# An antibody Fv at the surface of a ureidoglycine aminohydrolase cupin domain

The starting design was an antibody Fv that sat across loops, strands and a short helix of an (S)-ureidoglycine aminohydrolase cupin domain-containing protein. All structures and outcomes were model predictions, and experiments might show otherwise.

Target: MLPALLNQTAPELQPWGTPEDIGAETLEGPIAVAGLLVLGTPETAISAGYYSATRGRYRVVYPFHEHATVLEGRVTITATATGRSVTYGPGDSWVITRGEELIWSIETDIVRKFYFATTGDL

Starting design: VH: QVQLQQSGAELVKPGASVKLSCTPSGFDILLHYMQWVKQRPEQGLEWIGRINAIRRKTKYDPKFQGKATITADTSSNTAYLQLSSLTSEDTAVYYCASSPFGSGGIRGFEYWGQGTTVTVSS VL: DIEMTQSPSSLGVSVGEKVTMSCKSSQNLLSEVTNIYYLAWYQQKPGQSPKLLIYWASTRESGVPDRFTGTGSGTDFTLTISSVKAEDLAVYYCQQSLQLPYTFGAGTKLELK

Numbering runs sequentially along each chain. Binder residues are marked HC (heavy chain) or LC (light chain), and unmarked residues belong to the target.

HC Tyr33, HC Phe101, HC Ile106 and LC Tyr38 surrounded the Glu20–Gly23 segment. Salt bridges joined HC Asp28 to Arg98 and HC Arg55 to Glu25, while CDR-L1 rested on Pro15, Gly17 and Pro30–Ala32. Each variant was compared with the reference, the best design up to that point.

## Contacts around Gly23 and Pro30

As a result of HC D28Q and HC N52L, much predicted affinity was lost. HC Asp28 had paired with Arg98, and HC Asn52 had hydrogen-bonded to the Gly23 backbone. Glutamine lacks the charge and leucine the polar group, but the variant could not be placed reliably, and neither edit could be singled out.

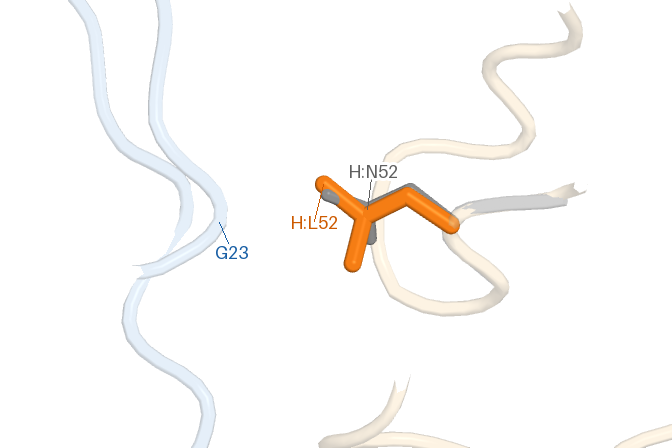
HC N52L near Gly23, laid onto the earlier pose, with the old side chain gray, the new one orange and target residues blue. Throughout, dashed lines are the polar contacts of just the one model drawn; the text goes by what most predictions agree on, which may be fewer bonds.

With HC N52S alone, the target was predicted to be held more weakly. Serine, probably too short, lost the bond to Gly23. HC Arg55 picked up backbone bonds to Gly23 and Ala24, evidently without making up the difference.

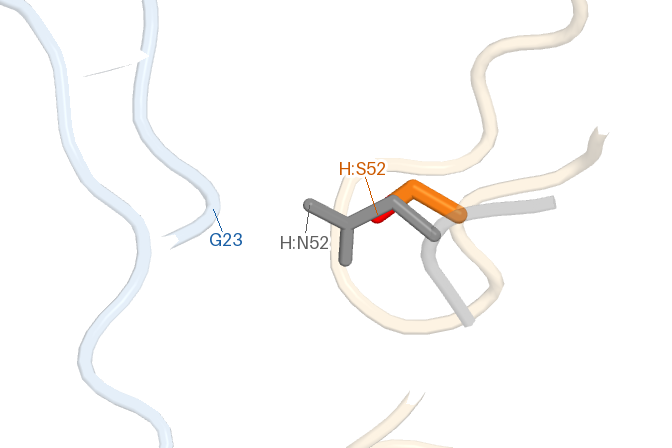
HC N52S beside Gly23.

The variant carrying LC V33W fell far below the reference in predicted binding. Valine had fitted against Pro30, Ile31 and Ala32. The bulky indole may have crowded this patch, although no dependable pose emerged to confirm it.

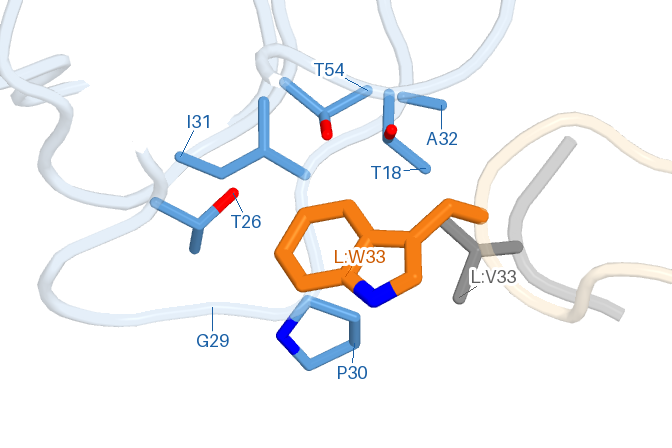
LC V33W laid onto the earlier pose, near Pro30, Ile31 and Ala32.

HC F101A with LC V33T seemed to diminish predicted affinity sharply. The pair removed the ring lying on Ile22 and Gly23 and added a hydroxyl where valine had met Pro30–Ala32. The binding mode was uncertain, and either change could have been responsible.

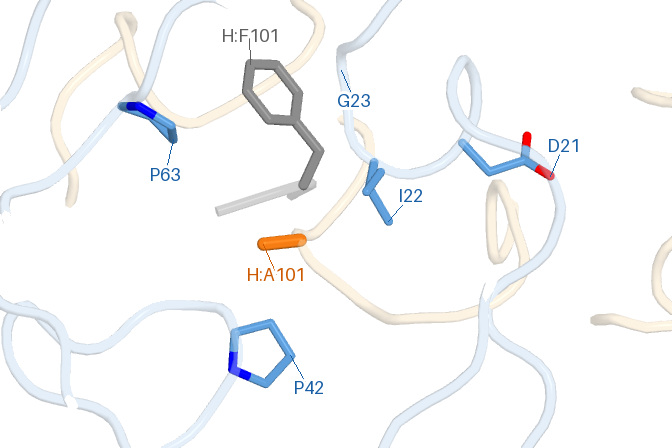
HC F101A laid onto the earlier pose, near Asp21, Ile22 and Gly23.

## CDR-H3 and CDR-H1, from Pro42 to Arg98

HC S103R and HC I106T together brought a large gain in predicted affinity. HC Ser103 had touched only Pro42, whereas arginine lay against Leu37, Pro42 and Ser47, hydrogen-bonding to Ser47 and the backbones of Pro42, Thr44 and Ala45. HC Thr106 kept the backbone bond to Asp21 and added packing and a further hydrogen bond there. Either edit may have contributed, and both entered the reference.

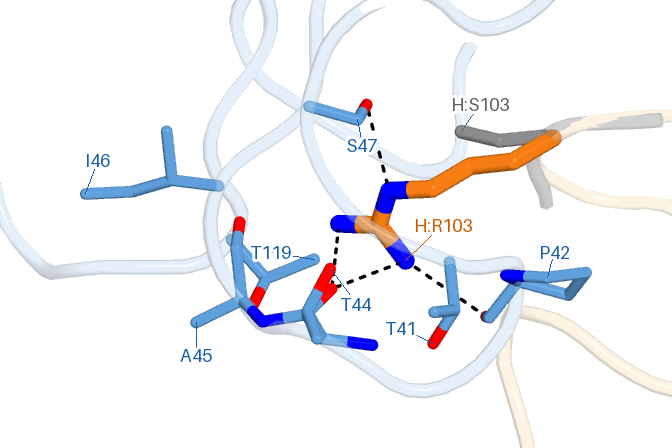
HC S103R among Pro42, Thr44, Ala45 and Ser47.

With HC L30D and HC R103H, the target was expected to be held about equally tightly. Aspartate formed a salt bridge with Arg98, which leucine had only grazed. Histidine gave up arginine's backbone bonds but kept its packing and the Ser47 bond, and reached Phe64. The effects may have been small or may have cancelled.

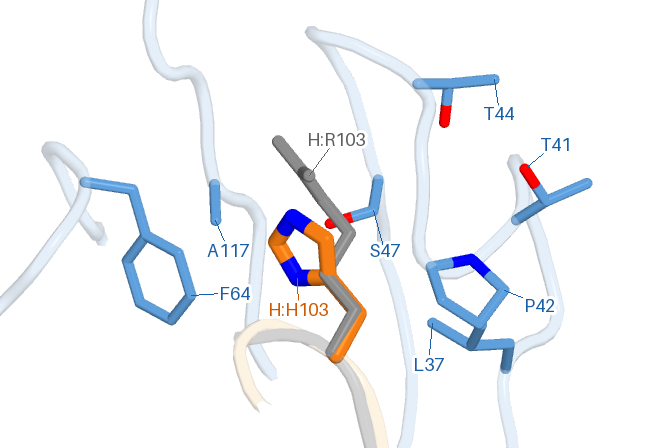
HC R103H near Leu37, Pro42, Ser47 and Phe64.

The variant carrying HC L30F roughly matched the reference in predicted binding. Phenylalanine turned the glancing contact with Arg98 into steady packing, but this apparently counted for little, and leucine stayed.

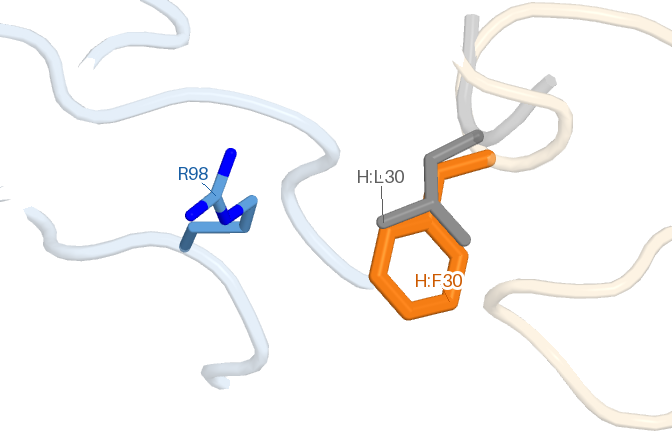
HC L30F beside Arg98.

HC R103W seemed to leave predicted affinity intact. Tryptophan kept only the Thr44 hydrogen bond while extending the packing to Phe64, Ala117 and Thr119. Broader coverage may have replaced the lost bonds, suggesting that this site accepted several kinds of large side chain. Arginine was retained.

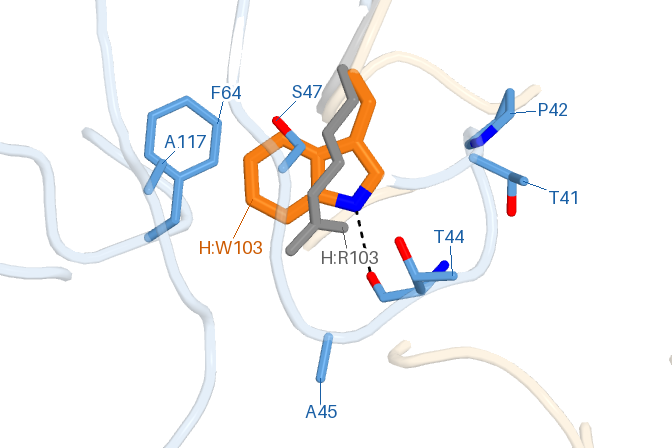
HC R103W near Pro42, Thr44, Phe64 and Ala117.

## CDR-H3 and its neighbors along Pro15–Gly23

As a result of HC F101N, predicted affinity was lost. Asparagine still touched Gly23 but no longer Ile22, and the salt bridge from HC Asp28 to Arg98 disappeared despite new contacts elsewhere. Because this edit stood alone, it suggested that the large nonpolar ring mattered.

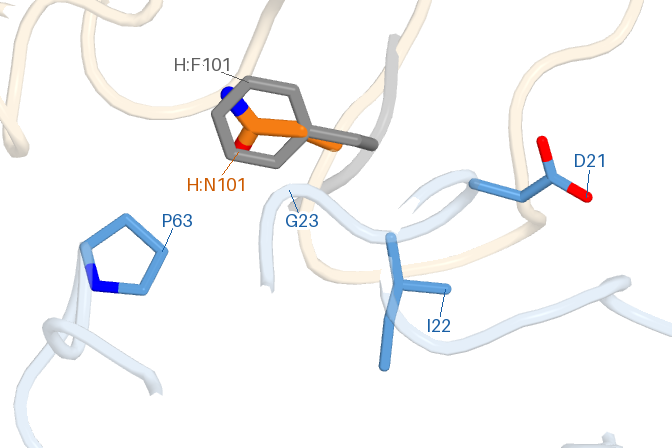
HC F101N near Ile22 and Gly23.

With HC G102M, the target was predicted to be held more tightly. Glycine had merely brushed Pro63 and Phe64, whereas methionine packed against Trp16, Pro42 and Phe64, plausibly filling vacant hydrophobic space. HC Arg103 traded its Thr44 and Ala45 bonds for a salt bridge with Glu43, the backbone bond to Asp21 passed from HC Thr106 to HC Gly105, and LC Trp56 met Pro15. This variant became the reference.

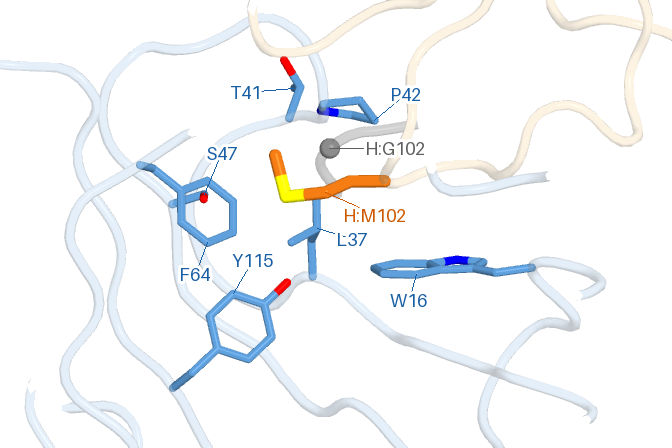
HC G102M among Trp16, Pro42 and Phe64, with the old binder laid onto the new pose.

The variant carrying HC I54V and LC I36V performed about as well as the reference in predicted binding. HC Val54 still covered Val61 and Pro63, and LC Val36 still covered Pro15, so the extra carbon of each isoleucine appeared dispensable. Neither edit was kept at this point.

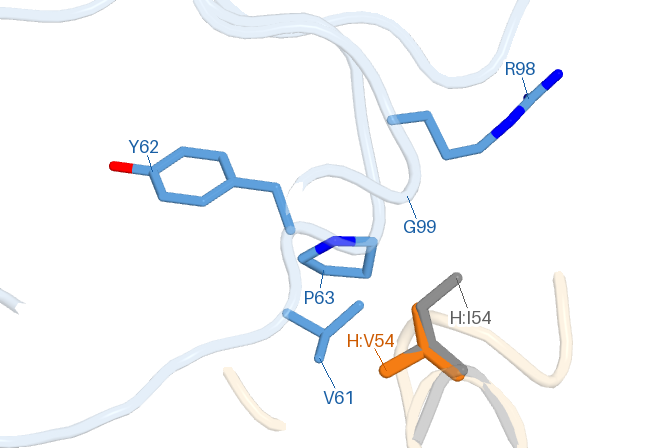
HC I54V beside Val61 and Pro63.

HC F101A with HC T106V seemed to reduce predicted affinity greatly. Alanine touched Ile22 but lost Gly23, while valine preserved the packing on Asp21 and bonded to its backbone. HC Met102 left Trp16 and Pro42, and HC Arg103 lost Glu43. The ring may have braced the loop, although the accompanying edit prevented firm attribution.

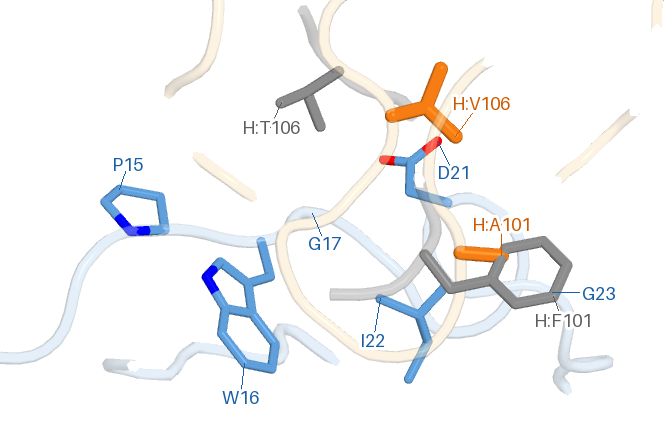
HC F101A and HC T106V near Asp21, Ile22 and Gly23.

HC G104Y and HC G105L together caused a steep loss of predicted affinity. HC Gly104 had skimmed Trp16, Asp21 and Ile22, and HC Gly105 had bonded to the Asp21 backbone. No trustworthy pose was obtained. Large side chains may have lacked room or prevented a turn that glycine allows.

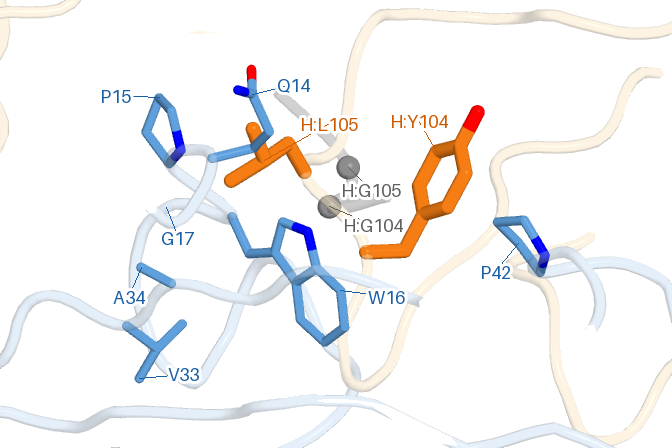
HC G104Y and HC G105L laid onto the earlier pose, near Pro15, Trp16 and Gly17.

With HC F101S and LC V33Q, the target was expected to be held more weakly. Glutamine kept valine's contact with Pro30 and added packing and a backbone hydrogen bond at Ile31. Serine lost Gly23, however, and again HC Met102 left Trp16 and Pro42 while HC Arg103 lost Glu43. This recurrence pointed toward the missing ring, without isolating it.

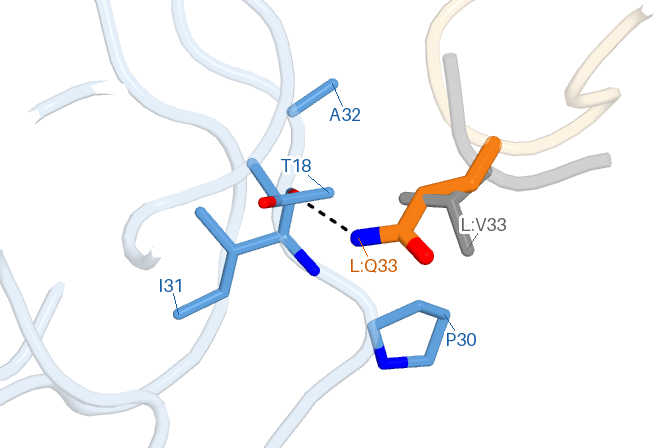
LC V33Q near Pro30, Ile31 and Ala32.

## The light-chain loops and CDR-H2

The variant carrying LC L98I was about level with the reference in predicted binding. Neither isomer made lasting contact with the target, which probably explained the indifference, and leucine remained.

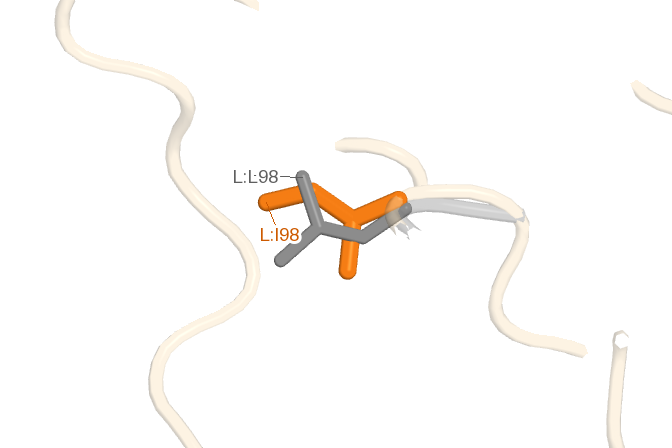
LC L98I, with no target residue close enough to be drawn.

HC R56G, LC T34V and LC I36V together seemed to enhance predicted affinity, and all were carried forward. HC position 56 had no stable target contact before or after, and the valines kept the existing packing on Gly17 and Pro15. Elsewhere, HC Tyr33 gained Asp21 and HC Ile54 gained Gly99, some other packing lapsed, and HC Arg55 no longer lay close to the like-charged Arg59. Relief of that repulsion may have helped, but the contacts did not establish a cause.

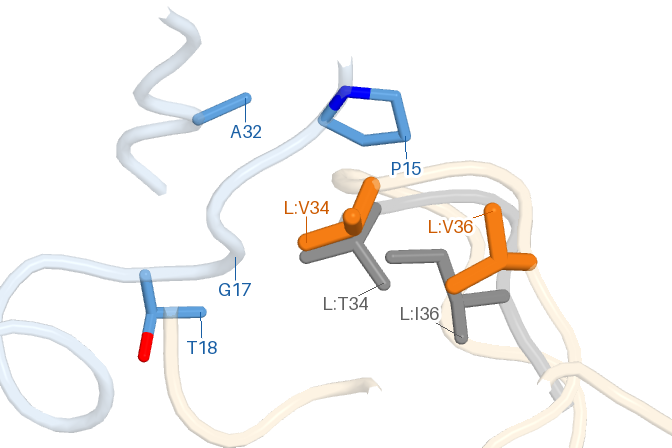
LC T34V and LC I36V near Pro15 and Gly17.

## The assembled interface

The best design overall combined HC R56G, G102M, S103R and I106T with LC T34V and I36V. Its interface was modelled with confidence, and it was predicted to bind far better than the starting design.

Final design: VH: QVQLQQSGAELVKPGASVKLSCTPSGFDILLHYMQWVKQRPEQGLEWIGRINAIRGKTKYDPKFQGKATITADTSSNTAYLQLSSLTSEDTAVYYCASSPFMRGGTRGFEYWGQGTTVTVSS VL: DIEMTQSPSSLGVSVGEKVTMSCKSSQNLLSEVVNVYYLAWYQQKPGQSPKLLIYWASTRESGVPDRFTGTGSGTDFTLTISSVKAEDLAVYYCQQSLQLPYTFGAGTKLELK

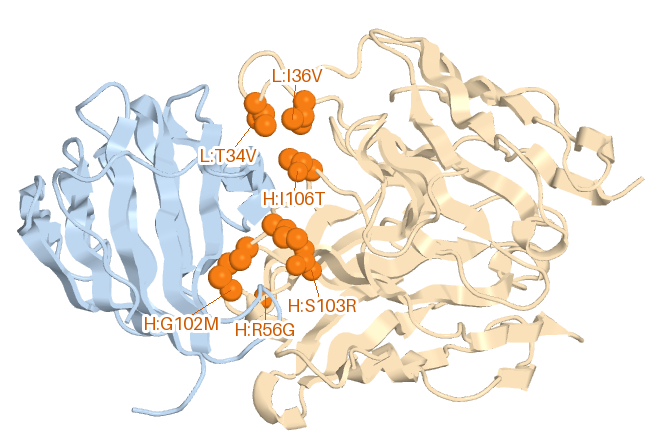
The whole final complex, with the target pale blue, the binder pale orange and side chains differing from the start as orange spheres.

The predictions favored an interface centered on CDR-H3: phenylalanine at HC 101 over Ile22 and Gly23, a flexible hydrophobic side chain at HC 102 against Trp16, Pro42 and Phe64, and a large residue at HC 103 beside Pro42. Arginine, histidine and tryptophan served comparably there before HC Met102 was introduced. Around this core, they favored asparagine at HC 52 for the Gly23 backbone and were compatible with compact nonpolar residues along CDR-L1. HC Tyr33, HC Arg55, HC Tyr111 and LC Tyr38 kept their polar contacts to Glu20, Glu25, Glu43 and Asp21, respectively, but were never varied.

Added contact with Arg98 brought no evident predicted benefit. The changes to avoid, by these predictions, were shrinking HC Phe101, shortening HC Asn52 to serine, placing tryptophan at LC 33, and replacing both HC Gly104 and HC Gly105 with bulky residues.